# Computational notebook: a three-helix minibinder against a Mediator subunit

## The target and its site

The target is Mediator of RNA polymerase II transcription subunit 11 from *Plasmodiophora brassicae*; the sequence used may be a single domain of it. Mediator is the large complex that relays signals from gene regulators to RNA polymerase II. Every structure and every binding outcome described here is computed, and nothing has been measured.

Target sequence: MAEGVRQRAQQQAMTIEACLENLFTTASHVLLDSNDPNDQNKLALFNSLTKFETQCDSLTLYLQNHFRKLELEKAKFKGPENDPAGVASFTKYVERQEAAAAVEAILGPDLALARSRRRM

Starting minibinder, 65 residues: MIKRIEEKLKEISAKADSEKSGNGKELAKLLELLIENYKIVIKNPSNTSLIKETRRPIRKVLEKI

A model of the two together, with the target as the first chain:
């Protein structure tokens, strides 16, 4: 689960970058618009901008929902001494919290480190 | 990859300068703001209000195109 969250967030960041490159392509078409009947190049630019914004919001929503899910799981846990069957749940919660912190370190306040890795 | 995108911005800005059209200037400004927004998104992916704040100038420039 933790590795899946990191991989999913990194894949979404790559998708956002691809959308940005497509935005530059559609913008260059508008610049060269000596013949643009029915504003087709402008429509393509608008659509590519909408897609870029949608992908950014998707990443944000995914991470916020994931962290909210973890907070709800933490709130259900009553402690290992009063719920021996809950020990496995608490261990999974701790593992998920550590993985979420790792995702935030890669993508959140310390994204300069992820950028410098040149994975993209 | 961000370096490739910044190189594309330089190409588009040069073409906009050679055309001397107002559309070219606005397109270059739009692309500069989009790179800045992308950097904010990658640096602060869960900070909705910060991301929305950087989009406001983008939408204003888009209205002029």
């Amino acid at each position: 689960m933790a590795e899946g969250v990191r991989q999913r967030a990194q894949q979404q960041a790559m998708t956002i970058e691809a959308c940005l490159e497509n935005l530059f392509t559609t913008a260059s078409h508008v610049l060269l618009d000596s013949n643009d009947p029915n504003d087709q190049n402008k429509l393509a630019l608008f659509n590519s901008l909408t897609k870029f914004e949608t992908q950014c919001d998707s990443l944000t929503l995914y991470l916020q929902n994931h962290f909210r899910k973890l907070e709800l799981e933490k709130a259900k846990f009553k402690g290992p001494e009063n719920d021996p069957a809950g020990v496995a749940s608490f261990t999974k919660y701790v593992e998920r919290q550590e993985a979420a912190a790792a995702v935030e370190a890669i993508l959140g306040p310390d994204l300069a480190l992820a950028r410098s890795r040149r994975r993209m | 990859m961000i370096k490739r995108i910044e190189e594309k911005l330089k190409e588009i800005s040069a073409k906009a300068d050679s055309e001397k059209s107002g559309n070219g200037k606005e397109l270059a400004k739009l692309l500069e703001l989009l790179i800045e927004n992308y950097k904010i998104v990658i640096k602060n992916p869960s900070n909705t209000s910060l991301i929305k704040e950087t989009r406001r100038p983008i939408r204003k420039v888009l209205e002029k195109i």

The site is built from target helices. Its greasy surface includes Leu20, Leu23, Phe24, Ala27, Leu31, Leu45, Phe46, Leu49 and Phe52, and acidic residues sit among these: Glu17, Glu21, Glu53 and Asp57. The binder is a bundle of three helices. In the starting model, helix 1 lies along target Phe24, helix 2 runs through the middle of the greasy surface, and helix 3 places arginines near Glu53 and Asp57. The starting design is the first current lead.

## Helix 2 on the greasy surface

Round 1 combines p.Leu27Ile and p.Leu31Ala, both on helix 2. The pair underperforms the current lead in silico, so neither mutation is kept. In the lead, binder Leu27 rests against target Ala27, Val30 and Leu31, while binder Leu31 covers target Phe24 and Ala27. The variant's modelled pose is too uncertain to give replacement contacts. One likely factor is size: alanine has much less greasy surface to offer than leucine.

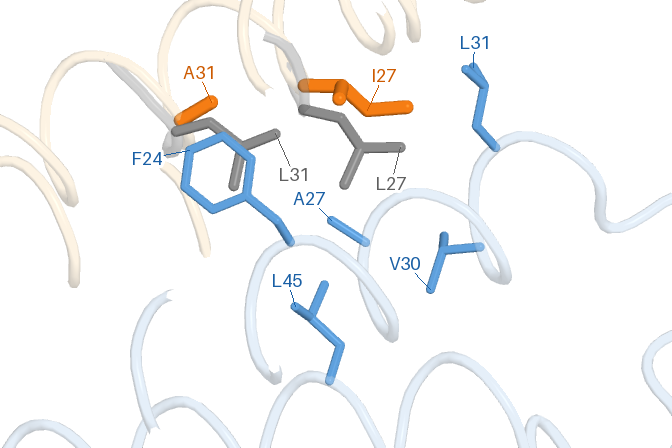
Close-up of p.Leu27Ile and p.Leu31Ala laid onto the earlier design's pose, with target Phe24, Ala27, Val30, Leu31 and Leu45; the old side chains are gray, the new ones orange and the target's residues blue. Dashes in these pictures mark polar contacts in a single prediction; the discussion ignores those that don't recur across predictions.

Round 2 brings p.Asn23Glu, in the loop before helix 2, and p.Lys43Phe, near that helix's end. Computed binding goes down, and the lead is unchanged. Both original residues are marginal, Asn23 grazing target Lys42 and Lys43 grazing target Leu111. The model does not place the variant reliably, so the contacts do not explain the loss or say which mutation matters more.

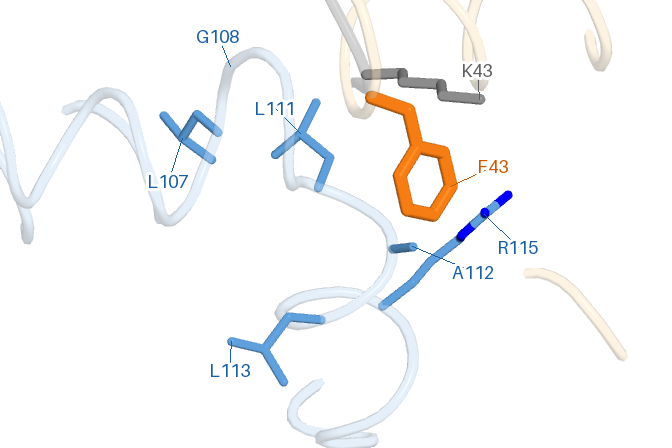
Close-up of p.Lys43Phe laid onto the earlier design's pose, with target Leu107, Gly108, Leu111, Ala112, Leu113 and Arg115.

Round 3 tests p.Ile42Glu alone, on helix 2. A large predicted loss follows, and Ile42 stays. In the lead this isoleucine sits against target Ala13; with glutamate, no trustworthy pose emerges. The probable reason is polarity, since a charged side chain is a poor replacement for a greasy one beside alanine.

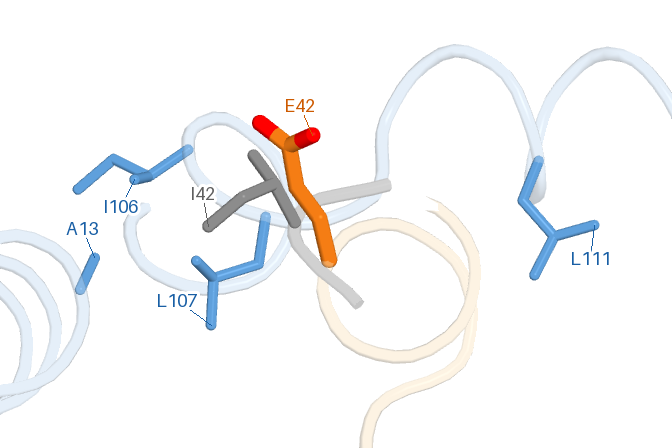
Close-up of p.Ile42Glu with target Ala13, Ile106, Leu107 and Leu111.

## Helices 1 and 3 at the edges

Round 4 joins p.Arg4Gly on helix 1 to p.Ile51Gly on helix 3. The double variant is predicted to impair binding, and the lead keeps both original residues. Their contacts are light: Arg4 is near target Glu21, and Ile51 is near target Thr60. The new pose is not dependable. Because glycine makes helices more flexible, the cost may lie in the binder's own fold as much as in lost contacts.

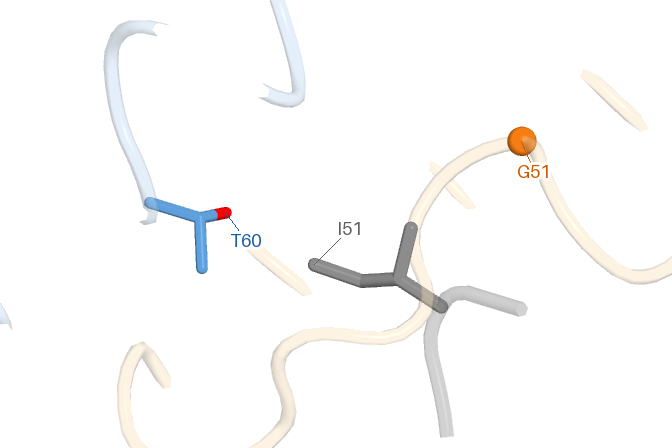
Close-up of p.Ile51Gly laid onto the earlier design's pose, with target Thr60.

Round 5 couples p.Glu19Tyr on helix 1 with p.Arg55Lys on helix 3. Computed binding drops heavily, and both mutations are discarded. Glu19 only brushes target Leu31. Arg55 does far more: its side chain hydrogen-bonds to the backbone of target Glu53, rests against that residue and forms a salt bridge with target Asp57. Lysine keeps the positive charge but has fewer hydrogen-bonding groups, which may contribute. The variant's pose is unclear, and the round cannot separate the two changes.

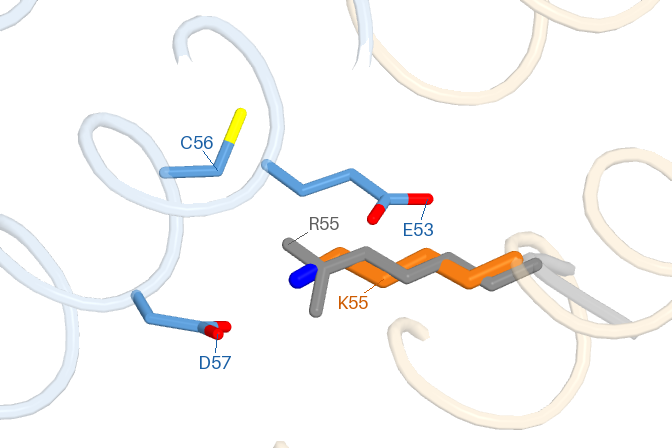
Close-up of p.Arg55Lys laid onto the earlier design's pose, with target Glu53, Cys56 and Asp57.

## The loop at 46 and the end of helix 3

Round 6 introduces p.Asn37Glu on helix 2 and p.Ser46Asn in the loop before helix 3. Together they outperform the current lead in silico, and both are carried forward. Their own contacts do not explain why. Glu37 comes close to target Glu53, a like charge, and position 46 gives up its backbone hydrogen bond to target Gln64 for light contact with Gln64 and Phe67. Elsewhere, binder Leu31 reaches target Leu23, Leu34 reaches Leu49, and Tyr38 hydrogen-bonds to Glu17, while Pro45 loses its contact with Leu59 and its backbone hydrogen bond to Thr60. A small shift of the whole binder may be responsible.

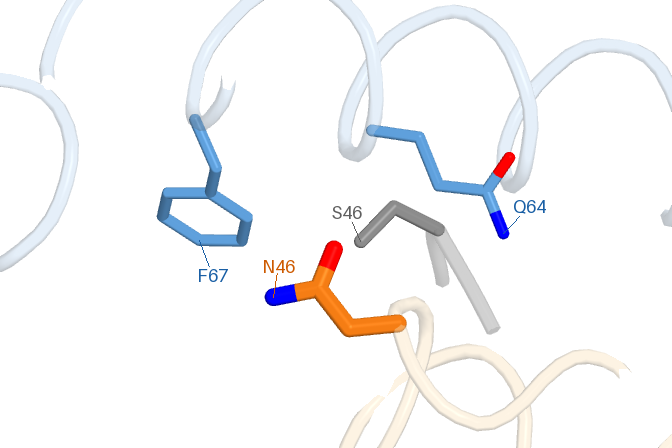
Close-up of p.Ser46Asn, with the old binder laid onto the new pose, and target Gln64 and Phe67.

Round 7 makes one change, p.Leu62Phe, near the end of helix 3. It brings a predicted gain and joins the lead. Leu62 lies against target Phe46 and Leu49; Phe62 instead covers Lys42, Leu45 and Phe46. The larger aromatic side chain probably suits this greasy patch. There are trade-offs on helix 1, where Arg4 gains a salt bridge with target Glu17 but Ile5 and Leu9 both lose contact with target Phe24.

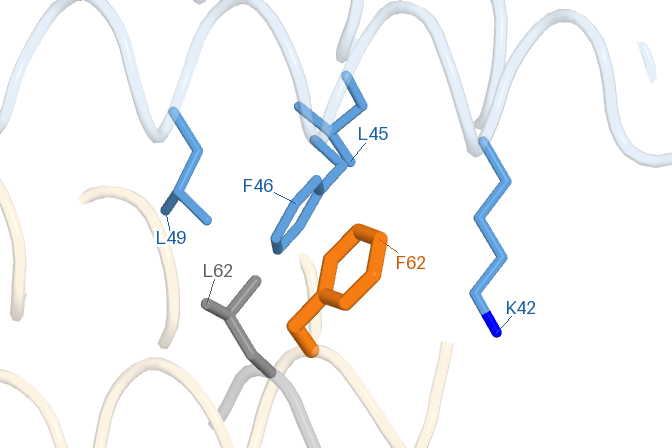
Close-up of p.Leu62Phe with target Lys42, Leu45, Phe46 and Leu49.

## Position 31 and its surroundings

Round 8 isolates p.Leu31Ala on the current lead. It is predicted to impair binding severely, so Leu31 remains. The leucine touches target Phe24 and Ala27; the alanine keeps only Phe24, and binder Glu19 loses its contact with target Leu32. Lost greasy contact is the simplest explanation.

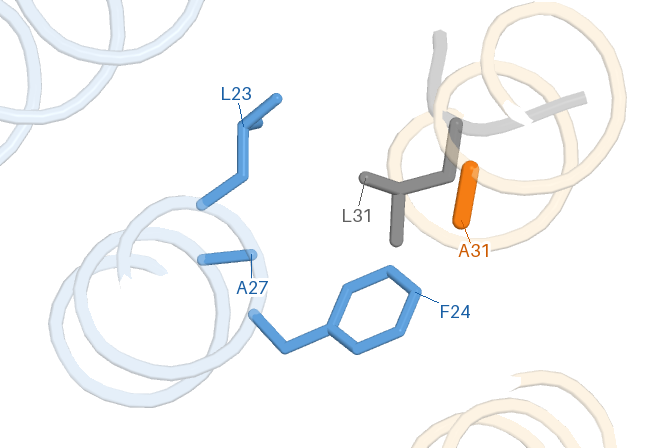
Close-up of p.Leu31Ala with target Leu23, Phe24 and Ala27.

Round 9 goes larger, with p.Leu31Phe and p.Phe62Trp. This pair also underperforms in silico, and the lead does not change. Trp62 keeps the contacts of Phe62 with target Lys42, Leu45 and Phe46. Phe31 stays on target Ala27 but exchanges Phe24 for Leu23. Around it, binder Ala16, Glu19 and Leu30 lose contacts with target Leu31, Leu32 and Leu45 respectively. The bulkier ring at 31 may crowd its neighbours, though the tryptophan cannot be cleared of blame.

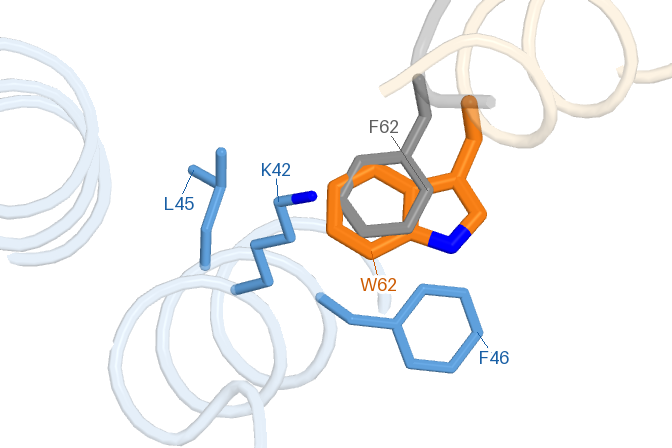
Close-up of p.Phe62Trp with target Lys42, Leu45 and Phe46.

Round 10 is a triple: p.Ile5Leu on helix 1, with p.Leu31Ala and p.Leu34Ser on helix 2. Computed binding goes up, and all three enter the lead. Ile5 touches only target Leu20, whereas Leu5 reaches Glu17, Leu20, Glu21 and Phe24. Ala31 again keeps Phe24 and loses Ala27. Ser34 holds on to Phe52 but releases Leu23 and Leu49. Since p.Leu31Ala alone was costly on the previous lead, the gain seems to depend on the combination, and the broader reach of Leu5 may be part of it. The round does not show how much each change contributes.

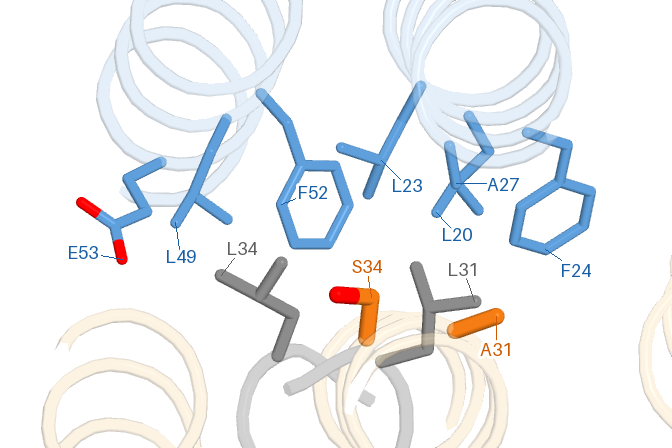
Close-up of p.Leu34Ser and p.Leu31Ala with target Leu20, Leu23, Phe24, Ala27, Leu49, Phe52 and Glu53.

## The far end of helix 2 and the binder's first residue

Round 11 puts p.Glu37Met and p.Val41Trp together on helix 2. The result is a large predicted loss, and the lead retains Glu37 and Val41. Glu37 rests on target Phe52 while sitting near the like charge of Asp57; Val41 fits against target Cys56 and Leu59. Removing the like charge does not rescue the pair. Tryptophan is much bulkier than valine and may not fit here, but the pose is too uncertain to confirm it.

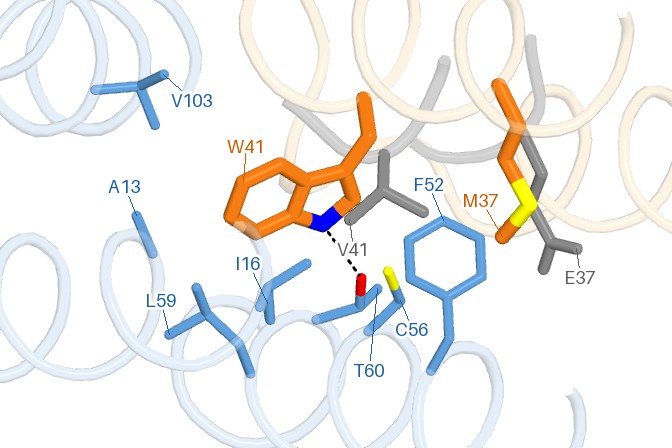
Close-up of p.Val41Trp and p.Glu37Met with target Ala13, Ile16, Phe52, Cys56, Leu59, Thr60 and Val103.

Round 12 pairs p.Met1Ser, at the start of the chain, with p.Leu27Ile on helix 2. The variant is predicted to improve binding, and both mutations are carried forward. Met1 has only slight contact with target Glu17, while Ser1 makes a backbone hydrogen bond to it. Ile27 keeps all of Leu27's contacts, with target Ala27, Val30 and Leu31. The new hydrogen bond is a plausible source of the gain, but the two changes are not separated.

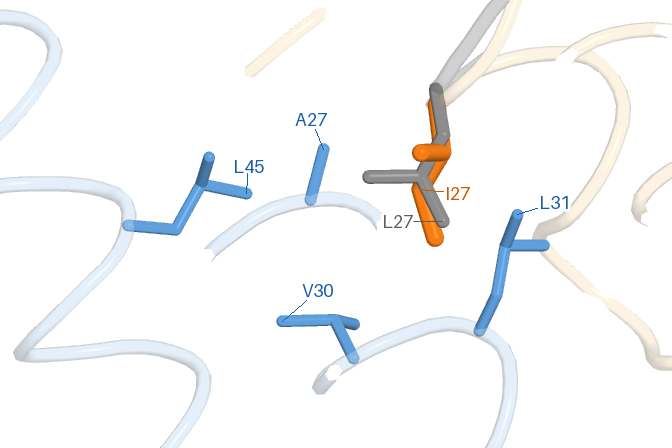
Close-up of p.Leu27Ile with target Ala27, Val30, Leu31 and Leu45.

## Helix interiors and chain ends

Round 13 gathers p.Lys8Gln on helix 1 with p.Leu30Phe and p.Ile35Pro on helix 2. Computed binding falls sharply, and none of the three is kept. Lys8 has a salt bridge with target Glu21 and lies on Phe24; Leu30 sits on target Leu45; Ile35 is only lightly in touch with Leu20 and Phe24. No reliable pose is found for the variant. Proline tends to break a helix when placed inside one, so it is a strong suspect, though not an isolated one.

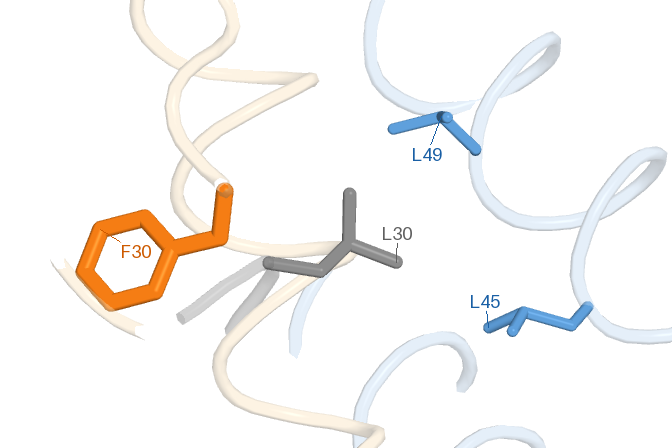
Close-up of p.Leu30Phe laid onto the earlier design's pose, with target Leu45 and Leu49.

Round 14 changes p.Leu9Ser on helix 1 and p.Ile65Met at the chain's end. Predicted binding is essentially level, and the lead stays as it is. Position 9 has only faint contact with target Phe24 either way. Met65 gains a backbone hydrogen bond to target Lys42 and a contact with Leu45. Meanwhile Arg55 exchanges its salt bridge with target Glu53 for a side-chain hydrogen bond to that residue's backbone. These small gains and losses may roughly cancel.

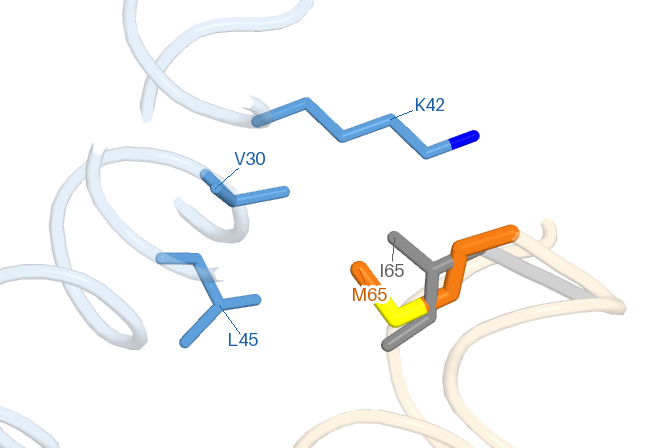
Close-up of p.Ile65Met with target Val30, Lys42 and Leu45.

## The polar rim and helix 2 once more

Round 15 tries p.Asn46Leu in the loop. It neither gains nor loses appreciably in silico, and Asn46 stays. Leucine settles against target Leu63, Gln64 and Phe67, where asparagine makes only light contact. At the same time, binder Ser34 loses target Phe52 and Val41 loses Leu59, which may offset the new greasy contact.

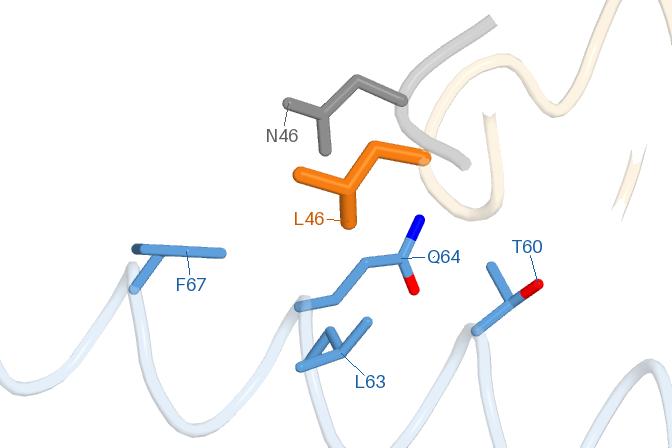
Close-up of p.Asn46Leu with target Thr60, Leu63, Gln64 and Phe67.

Round 16 examines p.Arg59His on helix 3. Computed binding holds steady, and the lead keeps Arg59. The arginine forms a salt bridge with target Glu53; the histidine hydrogen-bonds to the same residue and rests against it. Both side chains are polar enough to engage the glutamate, which probably explains the tie.

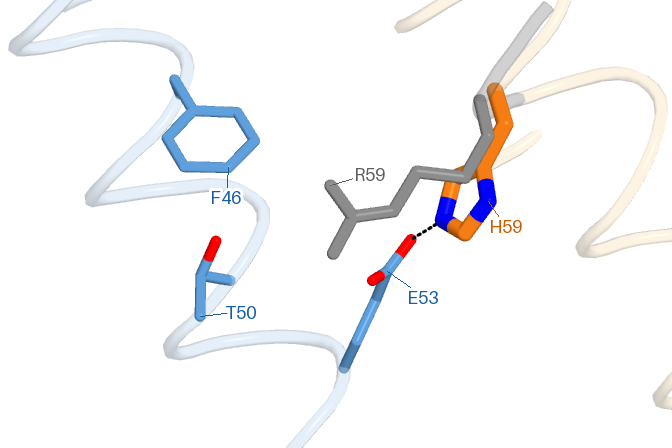
Close-up of p.Arg59His with target Phe46, Thr50 and Glu53.

Round 17 assembles p.Lys25Glu, p.Val41Ile and p.Lys43Glu, all on helix 2. The trio shows a predicted loss, and the lead is retained. None of the three alters its own contacts: positions 25 and 43 have no lasting ones, and Ile41 still covers target Cys56 and Leu59. Elsewhere, Arg55 loses its salt bridge with target Glu53, which may account for some of the cost.

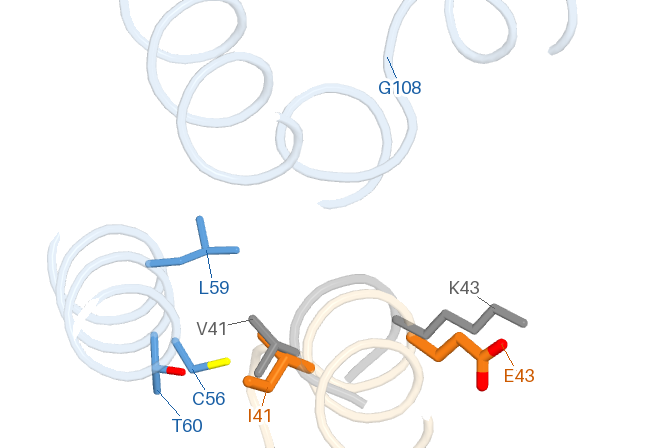
Close-up of p.Val41Ile and p.Lys43Glu with target Cys56, Leu59, Thr60 and Gly108.

Round 18 unites p.Ile12Asn on helix 1 with p.Leu30Phe and p.Val41Ile on helix 2. Binding is predicted to be far weaker, and all three are dropped. Ile12 lies on target Phe24, Leu30 on Leu45, and Val41 on Cys56 and Leu59. The variant has no dependable pose. Polar asparagine is a poor match for Phe24, a likely but unisolated part of the problem.

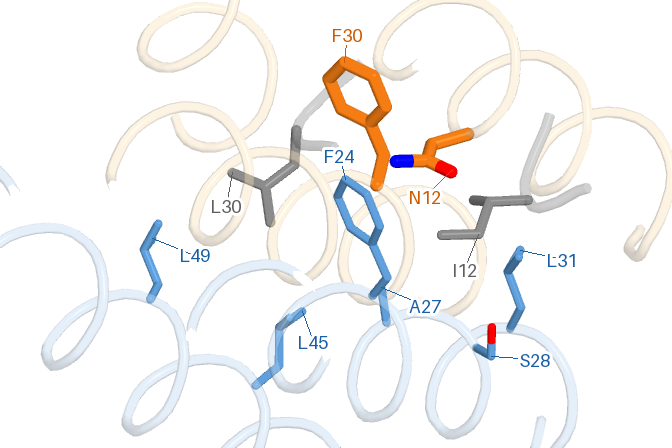
Close-up of p.Ile12Asn and p.Leu30Phe laid onto the earlier design's pose, with target Phe24, Ala27, Ser28, Leu31, Leu45 and Leu49.

## The final lead

The best design is the lead from Round 12. It carries p.Met1Ser, p.Ile5Leu, p.Leu27Ile, p.Leu31Ala, p.Leu34Ser, p.Asn37Glu, p.Ser46Asn and p.Leu62Phe, and its predicted improvement over the starting design is large.

Final sequence: SIKRLEEKLKEISAKADSEKSGNGKEIAKLAELSIEEYKIVIKNPNNTSLIKETRRPIRKVFEKI

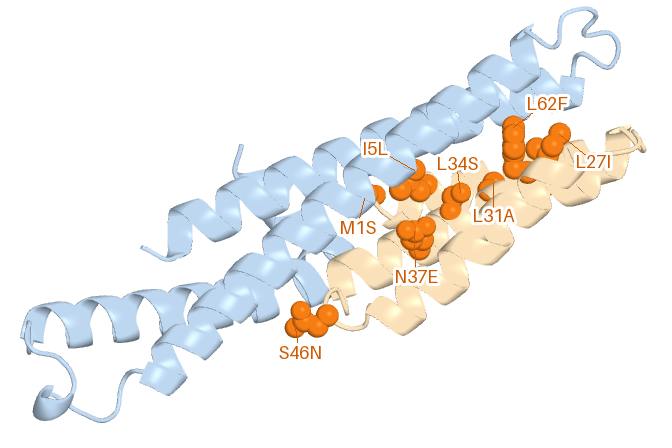
The whole final complex, with the target in pale blue, the binder in pale orange and the side chains that differ from the start as orange spheres.

## What this target wants from a binder

The predictions favor a greasy core framed by charge. The clearest lessons come from single mutations. Position 62 favors phenylalanine over leucine, against target Lys42, Leu45 and Phe46. Position 42 should stay greasy, because glutamate there is very costly. At position 59, arginine and histidine serve about equally well beside target Glu53, and at 46, asparagine and leucine come out level.

Position 31 depends on context. Alanine is costly by itself, yet it belongs to the successful combination with Leu5 and Ser34. Position 27 is similar: isoleucine appears in one losing pair and one winning pair, so its own effect is unknown.

Other advice is more tentative, because the mutations came together. The models favor leucine at 5, where it reaches target Glu17, Leu20, Glu21 and Phe24, and greasy side chains at 12, 30 and 41. Phenylalanine at 30 appears only in heavily losing groups, and neither tryptophan nor isoleucine at 41 appears in a winning one. Keeping Lys8 near target Glu21 and Arg55 near Glu53 and Asp57 also looks sensible.

What to avoid, on these predictions, is charge in the greasy core, and probably glycine or proline inside the helices. New contacts alone are no guarantee: leucine at 46 gains several, yet predicted binding does not move.